# Fitting a minibinder to a Marinobacter response regulator

How do you hold on to a surface where oily side chains sit right beside charged ones? Our target, a two-component system response regulator from Marinobacter, offers leucine, methionine and tyrosine among aspartates, glutamates and a polar loop. A binder has to cover the nonpolar parts without stranding the charges.

Here is the target: MDNIQATTPLVLIAEDDPDDRMLIREAFEERCPNCRLRFVQDGEELMAFIGESLSDAQNLSPSVLPDMVLLDLNMPLKDGRESLIELRNIALFEQVPTVVMTTSESDEDKQFCLANGADDYLVKPSSYTKLLDAVESLQPYFLKNTGNH

And here is our starting design, a 92-residue helical minibinder: MSRRERRRRRRRRRRRRRRRRRRRWLLRLQLRPRKVLLPILRYKGISEERIERILEEVDERLASAVYSNRIRNEREFQRFLRRVVEEVERLQ

Structure prediction before any mutation:
Amino acid sequence: MDNIQATTPLVLIAEDDPDDRMLIREAFEERCPNCRLRFVQDGEELMAFIGESLSDAQNLSPSVLPDMVLLDLNMPLKDGRESLIELRNIALFEQVPTVVMTTSESDEDKQFCLANGADDYLVKPSSYTKLLDAVESLQPYFLKNTGNH
Amino acid sequence: MSRRERRRRRRRRRRRRRRRRRRRWLLRLQLRPRKVLLPILRYKGISEERIERILEEVDERLASAVYSNRIRNEREFQRFLRRVVEEVERLQ
């Protein structure tokens, strides 16, 4: 069997709320049990992860590059809007899908994120069943061969 | 800034705080009905597709009740849970 770290999709999730992180983990485990999840709790942790990926790439080491970034806008310290812009300016992450998932239903926030390189914008669902549906809808971004979309 | 504008700002802040508190409460409850109902539904032989629709309805009812302040504590949640269990037990 292949090493799970070498062939397993990695989803990087920036989310500060522990209850949201728990529900997201449960939903991914239910709909995408073969995915690895990496959680960061604010924009500073997100940038630290990115810095590790850049260092690995510069040293020709196997880098831990996510197959998708799931980004909340409302994070402490470094705002998700700032993080989105910064992430989109990093060449190594140019081909990494970035999806915003946030409580904001603001059309202004949605248009800002899409204009600044987000590949999708999702409002956090109000029910667990809808969160499961949302996770399924994200599969084309991080799974190579889903066929379901 | 006028007195009227300060009052409007305070009201908007209070509404946002109440909504955030209710959302946090809802997040803590969301998986609990699913964990109770799913074994019952599977034992009754209800198809997975139908189970998903039933659980979606329960999820929506829970969210509605939390945001309308009809479920504010564990006791009110247990009443809600008992009712949905009874409904599910009566399914064909």
């Amino acid at each position: 069997m292949d090493n799970i770290q070498a062939t397993t999709p990695l989803v990087l999730i920036a989310e500060d709320d522990p209850d949201d992180r728990m529900l997201i983990r449960e939903a991914f485990e239910e709909r995408c049990p073969n995915c690895r999840l990496r959680f960061v709790q604010d924009g500073e942790e997100l940038m630290a992860f990115i810095g590790e990926s850049l260092s690995d790439a510069q040293n020709l080491s196997p880098s831990v590059l996510p197959d998708m970034v799931l980004l909340d806008l409302n994070m402490p310290l470094k705002d998700g809007r700032e993080s989105l812009i910064e992430l989109r300016n990093i060449a190594l992450f140019e081909q990494v899908p970035t999806v915003v998932m946030t409580t904001s239903e603001s059309d202004e926030d949605k248009q800002f994120c899409l204009a600044n390189g987000a590949d999708d914008y999702l409002v956090k669902p109000s029910s667990y069943t809808k969160l499961l549906d949302a996770v399924e809808s994200l599969q084309p971004y991080f799974l190579k061969n889903t066929g379901n979309h | 800034m006028s007195r009227r504008e300060r009052r409007r700002r305070r009201r908007r802040r209070r509404r946002r705080r109440r909504r955030r508190r209710r959302r946090r409460w809802l997040l803590r409850l969301q998986l609990r009905p699913r964990k109770v109902l799913l074994p019952i539904l599977r034992y009754k032989g209800i198809s997975e597709e139908r189970i998903e629709r039933i659980l979606e309805e329960v999820d929506e009812r829970l969210a509605s009740a939390v945001y309308s302040n009809r479920i504010r504590n564990e006791r009110e949640f247990q009443r809600f849970l008992r009712r949905v269990v009874e409904e599910v037990e009566r399914l064909q």

All the structures and binding outcomes we will see are computed, not measured. Each variant is compared with the template, the best design so far. Replacements are always in the binder, and I will identify target residues as such.

## R24H, L26S, Q30F and E56S

In the first helix, R24 and L26 only graze the target, while Q30 rests on target L23 and S127 and hydrogen-bonds to the backbone of its S126. In the second helix, E56 touches target T129.

Under these replacements, predicted affinity goes down. No reliable pose emerges. Phenylalanine cannot make the glutamine's hydrogen bond, which may be part of the cost.

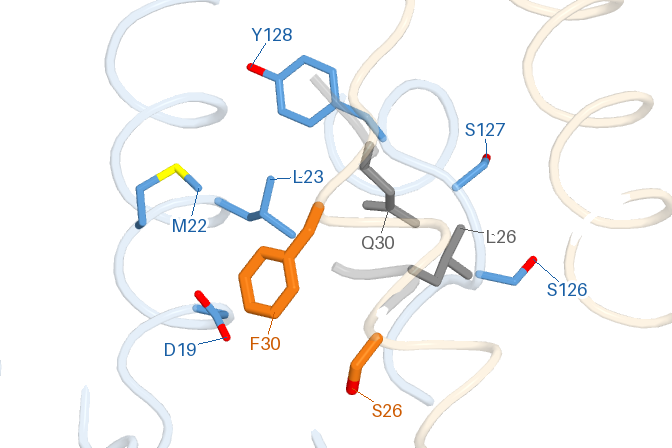
Q30F and L26S overlaid on the earlier pose near target L23, S126 and S127, with old side chains gray, new ones orange and target residues blue. Each close-up shows one of several predicted models, with close polar atoms joined by dashes; some don't hold up in repeat predictions, and the text doesn't count them.

## E56D, V66F and Q78D

Of these, only E56 has a steady partner, target T129.

The set is likely neutral for binding, so the template stays. D56 still touches that threonine and adds a hydrogen bond, while F66 and D78 find no partner. Contacts shuffle along the first helix without net benefit.

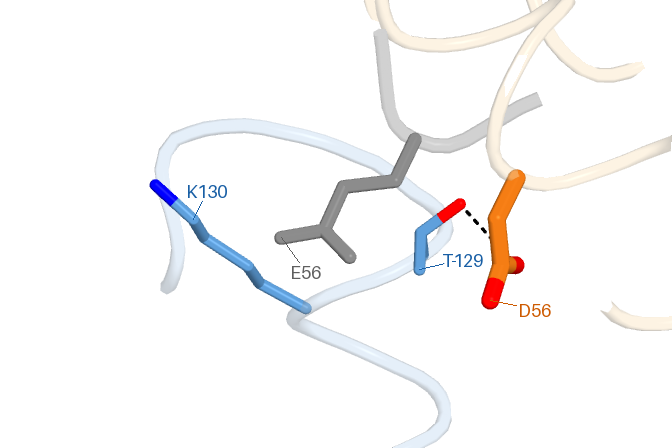
E56D beside target T129 and K130.

## R24Y, L27F and L31M

R24 brushes target D17 and D19. L27 lies against target D19 and L23, and L31 against target M22, L23, E26 and Y128.

With this variant, binding is expected to decrease. Its placement is uncertain. Perhaps a rigid ring and a longer, flexible chain fit less well than the leucines.

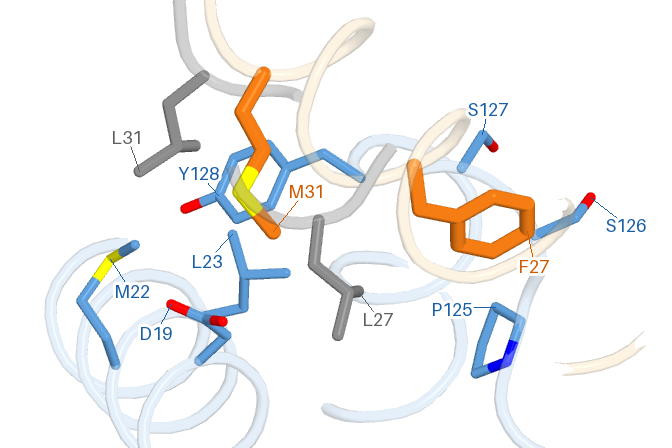
L27F and L31M overlaid on the earlier pose near target M22, L23 and Y128.

## R24E, R28F and L31H

Both arginines lie at the edge of target D19, and L31 covers the patch around target M22 and Y128.

Here, predicted affinity falls, with no dependable pose. A glutamate facing aspartates and a polar ring on a greasy patch are both plausible liabilities.

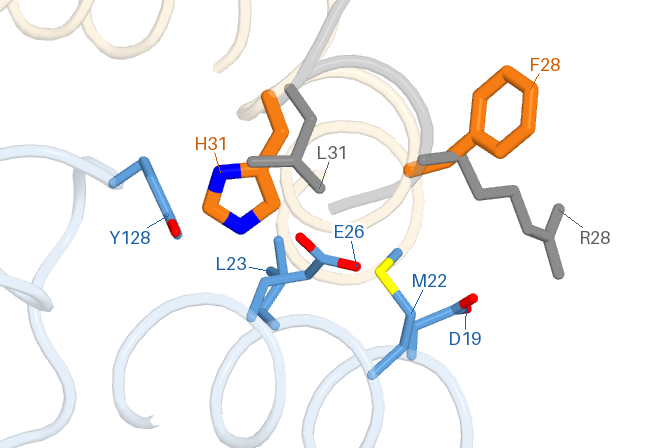
R28F and L31H overlaid on the earlier pose near target D19, M22 and Y128.

## S2P and R20Q

Neither S2 nor R20, both in the first helix, holds a steady target contact.

This pair is likely highly beneficial for binding, and it becomes our template. Q20 settles against target T103, R24 engages target D17 and D19, and P2 touches nothing. R23 lets go of target T103, while L27 and Q30 also shed contacts.

Removing a charge from this arginine-crowded helix may help it seat. But the neutral variant showed a similar rearrangement, so contacts alone do not explain the gain.

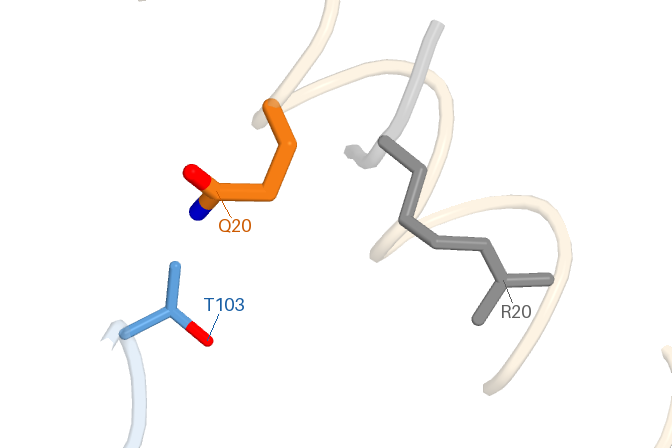
R20Q beside target T103.

## L27T and L31M

L27 now sits between target L23 and the loop from S126 to Y128. L31 still covers the patch around target M22.

After these replacements, binding is expected to decrease sharply. The pose is unresolved. Threonine is shorter, more polar and less suited to a helix, so it may fill the space poorly.

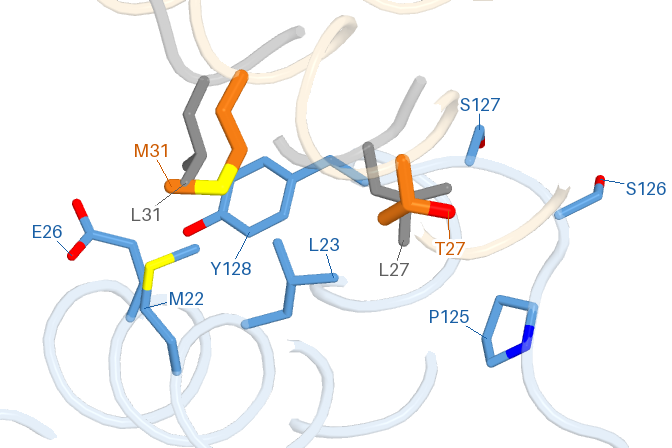
L27T and L31M near target M22, L23 and Y128.

## L27H and Q30L

L27 spans target L23 and the loop. Q30 touches target S127 and, in this template, hydrogen-bonds to the backbone of target Y128.

Under this pair, predicted affinity drops steeply. The binder shifts: H27 keeps target L23 and hydrogen-bonds to target D20, but leaves the loop. L30 packs there without a backbone bond, and Q20 loses target T103. The new hydrogen bond apparently cannot repay those losses.

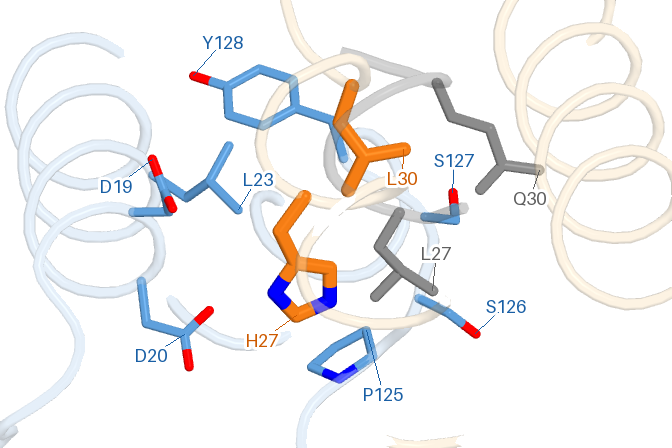
L27H and Q30L near target D20, L23 and S127, with the old binder overlaid on the new pose.

## Q20I, Q30K, L31F and E52D

Q20 touches target T103, Q30 holds the loop backbone, and L31 meets target M22 and Y128. From the second helix, E52 forms a salt bridge with target R31.

The combination is likely very detrimental to binding. With no trustworthy pose, we can only suspect that phenylalanine crowds the patch or that aspartate falls short of the bridge.

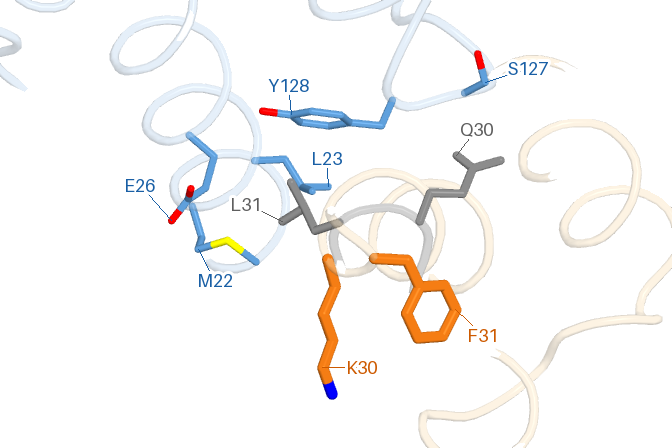
L31F and Q30K overlaid on the earlier pose near target M22, S127 and Y128.

## R23A, L31R, R34I and D59N

R23 pairs with target D20, and R34 with target E30. Both R34 and L31 lean on target Y128, while D59 hydrogen-bonds to target T129.

For this variant, binding is expected to decrease greatly. No clear pose forms. Removing salt bridges while putting a charge on the nonpolar patch could hurt in several ways.

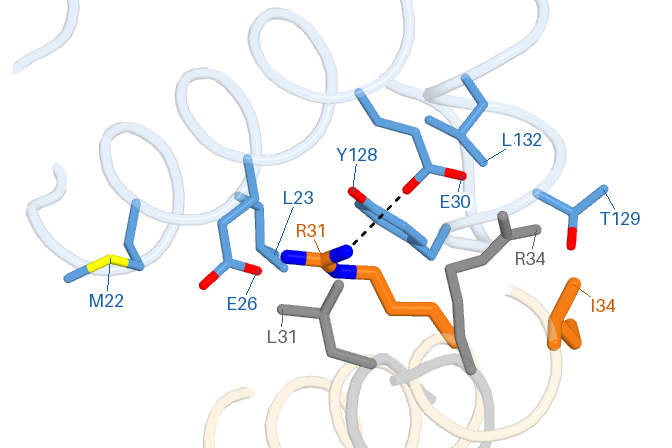
L31R and R34I near target M22, E30 and Y128.

## E5G, D59G, S64P and S68G

Only D59 engages the target, with hydrogen bonds to T129, including its backbone.

Predicted affinity goes far down, leaving the pose in doubt. Glycine has no side chain to make those bonds, and proline and glycine may also destabilize the second helix.

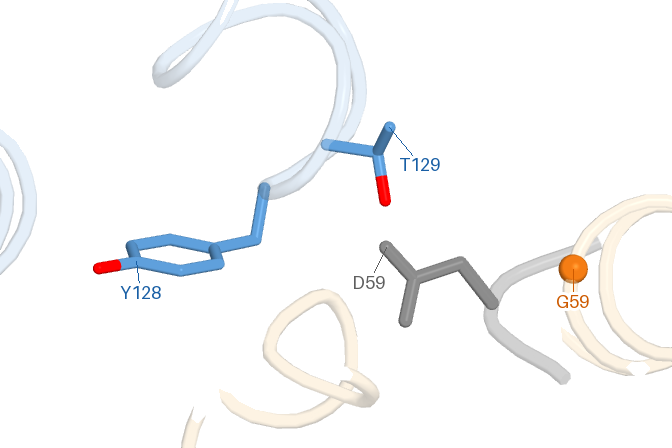
D59G overlaid on the earlier pose near target Y128 and T129.

## R24L, L27Y, L31I and E56Q

R24 forms salt bridges with target D17 and D20. The leucines flank target L23 and Y128, and E56 touches target T129.

These replacements are likely to harm binding severely. The binder finds no convincing position. Leucine cannot pair with aspartates, and the altered shapes at 27 and 31 may fit badly.

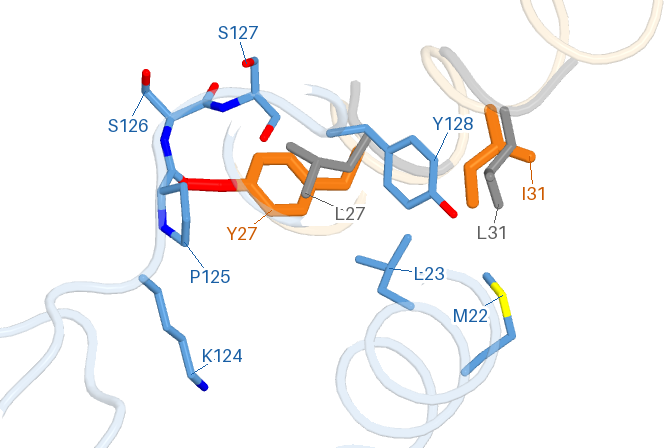
L27Y and L31I near target M22, L23 and Y128.

## R24K and K35R

Both replacements preserve charge. R24 bridges target D17 and D20, and K35 pairs with target E26.

With the swap made, binding is expected to decrease. K24 keeps the bridge to target D17 but loses the one to D20, and R35 scarcely reaches target E26. Nearby packing also thins. Charge alone seems insufficient: arginine's broad guanidinium can span carboxylates in a way that lysine's compact tip may not.

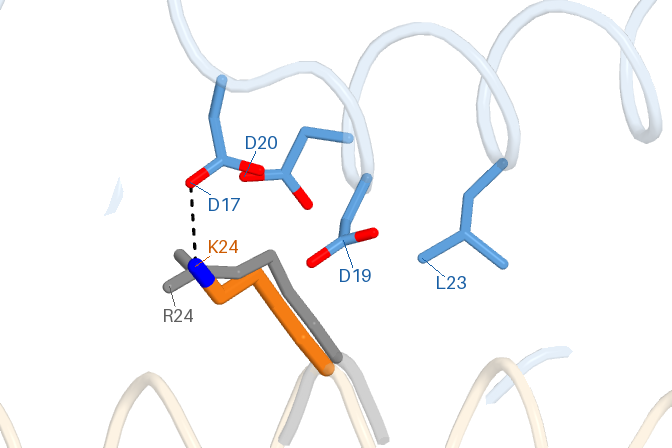
R24K beside target D17, D19 and D20.

## L26I, L27S, E52D and D59A

L26 skims target S126, and L27 fills the space beside target L23. E52 and D59 hold target R31 and T129, respectively.

Under this set, predicted affinity plunges, and no pose is credible. Serine probably leaves a gap, while alanine gives up the aspartate's hydrogen bonds.

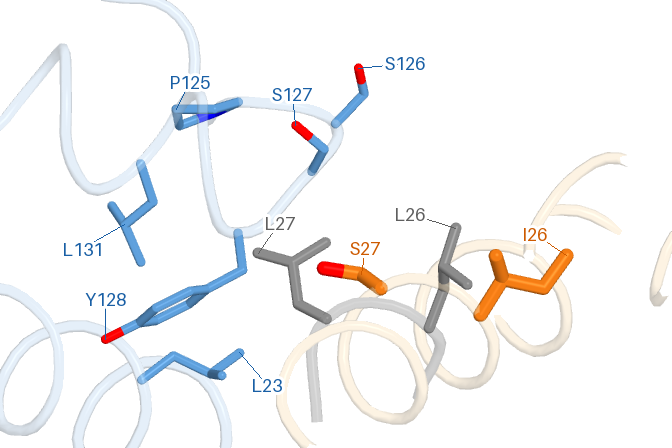
L27S and L26I overlaid on the earlier pose near target L23, S126 and Y128.

## R28N, Q30E and E56L

R28 pairs with target D19 and lies across its M22 and L23. Q30 bonds to the loop backbone, and E56 rests on target T129.

This trio is likely strongly detrimental to binding. The pose is indeterminate. Asparagine lacks arginine's reach and charge, and glutamate lacks glutamine's hydrogen-bond donor; either could matter.

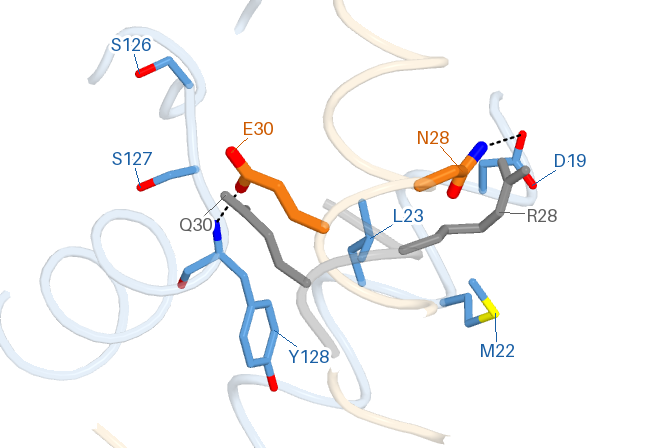
R28N and Q30E near target D19, S127 and Y128.

## L26A, R34E and L38M

L26 and L38 make only glancing contact. R34 packs against target Y128 and pairs with target E30, despite the like charge of target R31 nearby.

Here, binding is expected to decrease substantially. The binder adopts a different pose, with A26 brushing the target near L23, E34 grazing target T129 and M38 free. Repulsion from target E30 may drive the move.

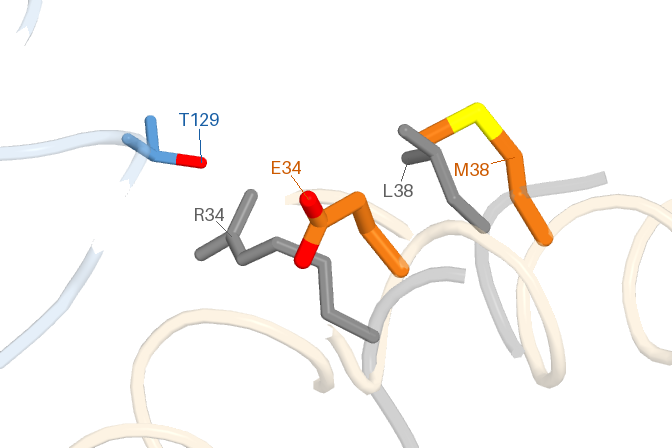
R34E and L38M near target T129, with the old binder overlaid on the new pose.

## R34D and E56G

R34 holds target E30 and Y128, and E56 touches target T129.

Under these replacements, predicted affinity falls a long way, with no settled pose. Every variant that loses R34 fares poorly, suggesting that its length and charge matter, though it never changes alone.

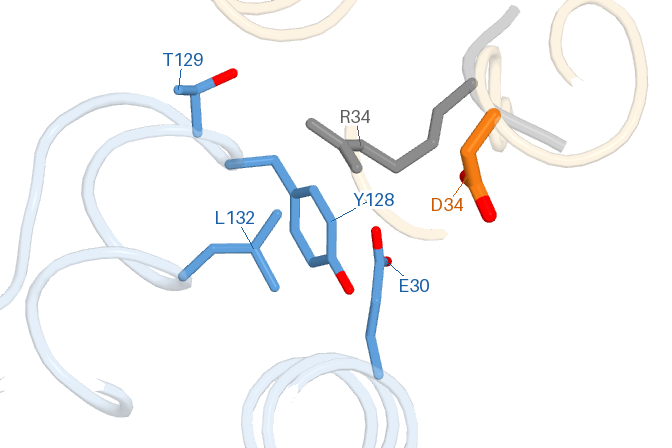
R34D overlaid on the earlier pose near target E30 and Y128.

## R12E, R15E, R16W and S47A

The arginines sit early in the first helix, and S47 is in a loop. None has a steady target contact.

The set is likely beneficial for binding, and we carry it forward. W16 packs against target T103 and hydrogen-bonds to it, while R23 releases target S126. The other new residues stay clear. The indole may extend the interface, and the glutamates may ease repulsion among the arginines; we cannot separate these effects.

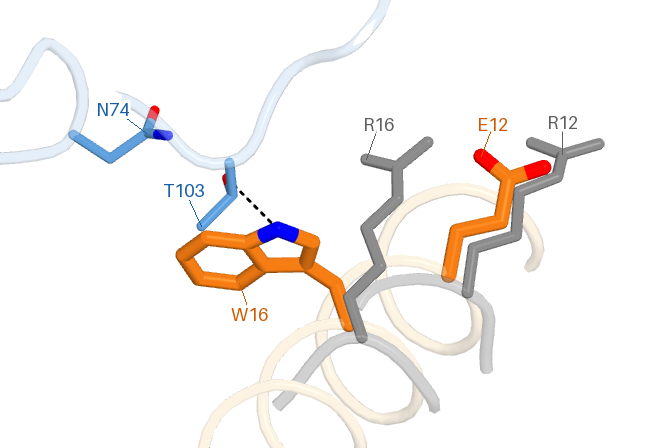
R16W and R12E, with target N74 and T103.

## R4G, E5G and P33A

All three positions belong to the first helix, and none steadily touches the target.

With this variant, binding is expected to increase, making it the new template. The new residues gain no contacts to explain why. Alanine may regularize the helix where proline interrupted it, but the glycines could also contribute.

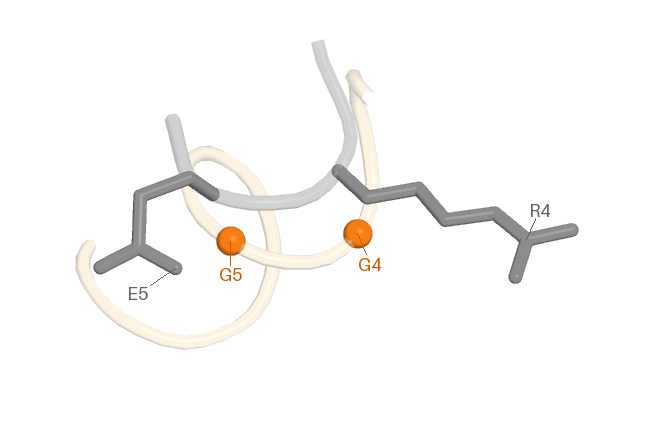
R4G and E5G, with no target residue close enough to draw.

## What this target asks of a binder

That variant is our best overall: MPRGGRRRRRRERREWRRRQRRRRWLLRLQLRARKVLLPILRYKGIAEERIERILEEVDERLASAVYSNRIRNEREFQRFLRRVVEEVERLQ

It carries S2P, R4G, E5G, R12E, R15E, R16W, R20Q, P33A and S47A. Its modelled interface is confident, and it is predicted to bind far better than the start.

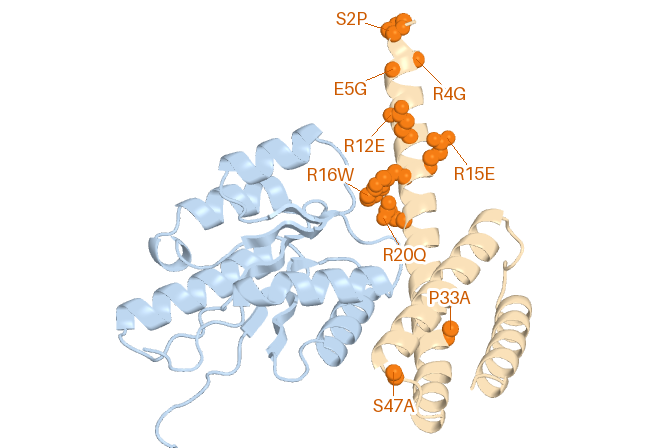
The final complex, with the target pale blue, the binder pale orange and side chains that differ from the start as orange spheres.

The predictions favor a leucine center, with L27 and L31 covering target M22, L23 and Y128. Around it, they favor long, positive side chains: R23, R24 and R28 for target D17, D19 and D20, R34 for target E30, and K35 for target E26.

Polar groups secure the edges. Q30 bonds to the target's loop backbone and D59 to its T129, while E52 pairs with target R31. Position 56 appears to accept either acid. Near target T103, the favored design places an aromatic W16 and a neutral Q20.

Since replacements always come in groups, each preference is an inference. Still, the predictions argue against reshaping the central leucines, removing or reversing the charges that face the target's acids, and assuming that lysine and arginine are interchangeable. They favor keeping that core intact and working on positions that do not yet touch the target, especially along the first helix.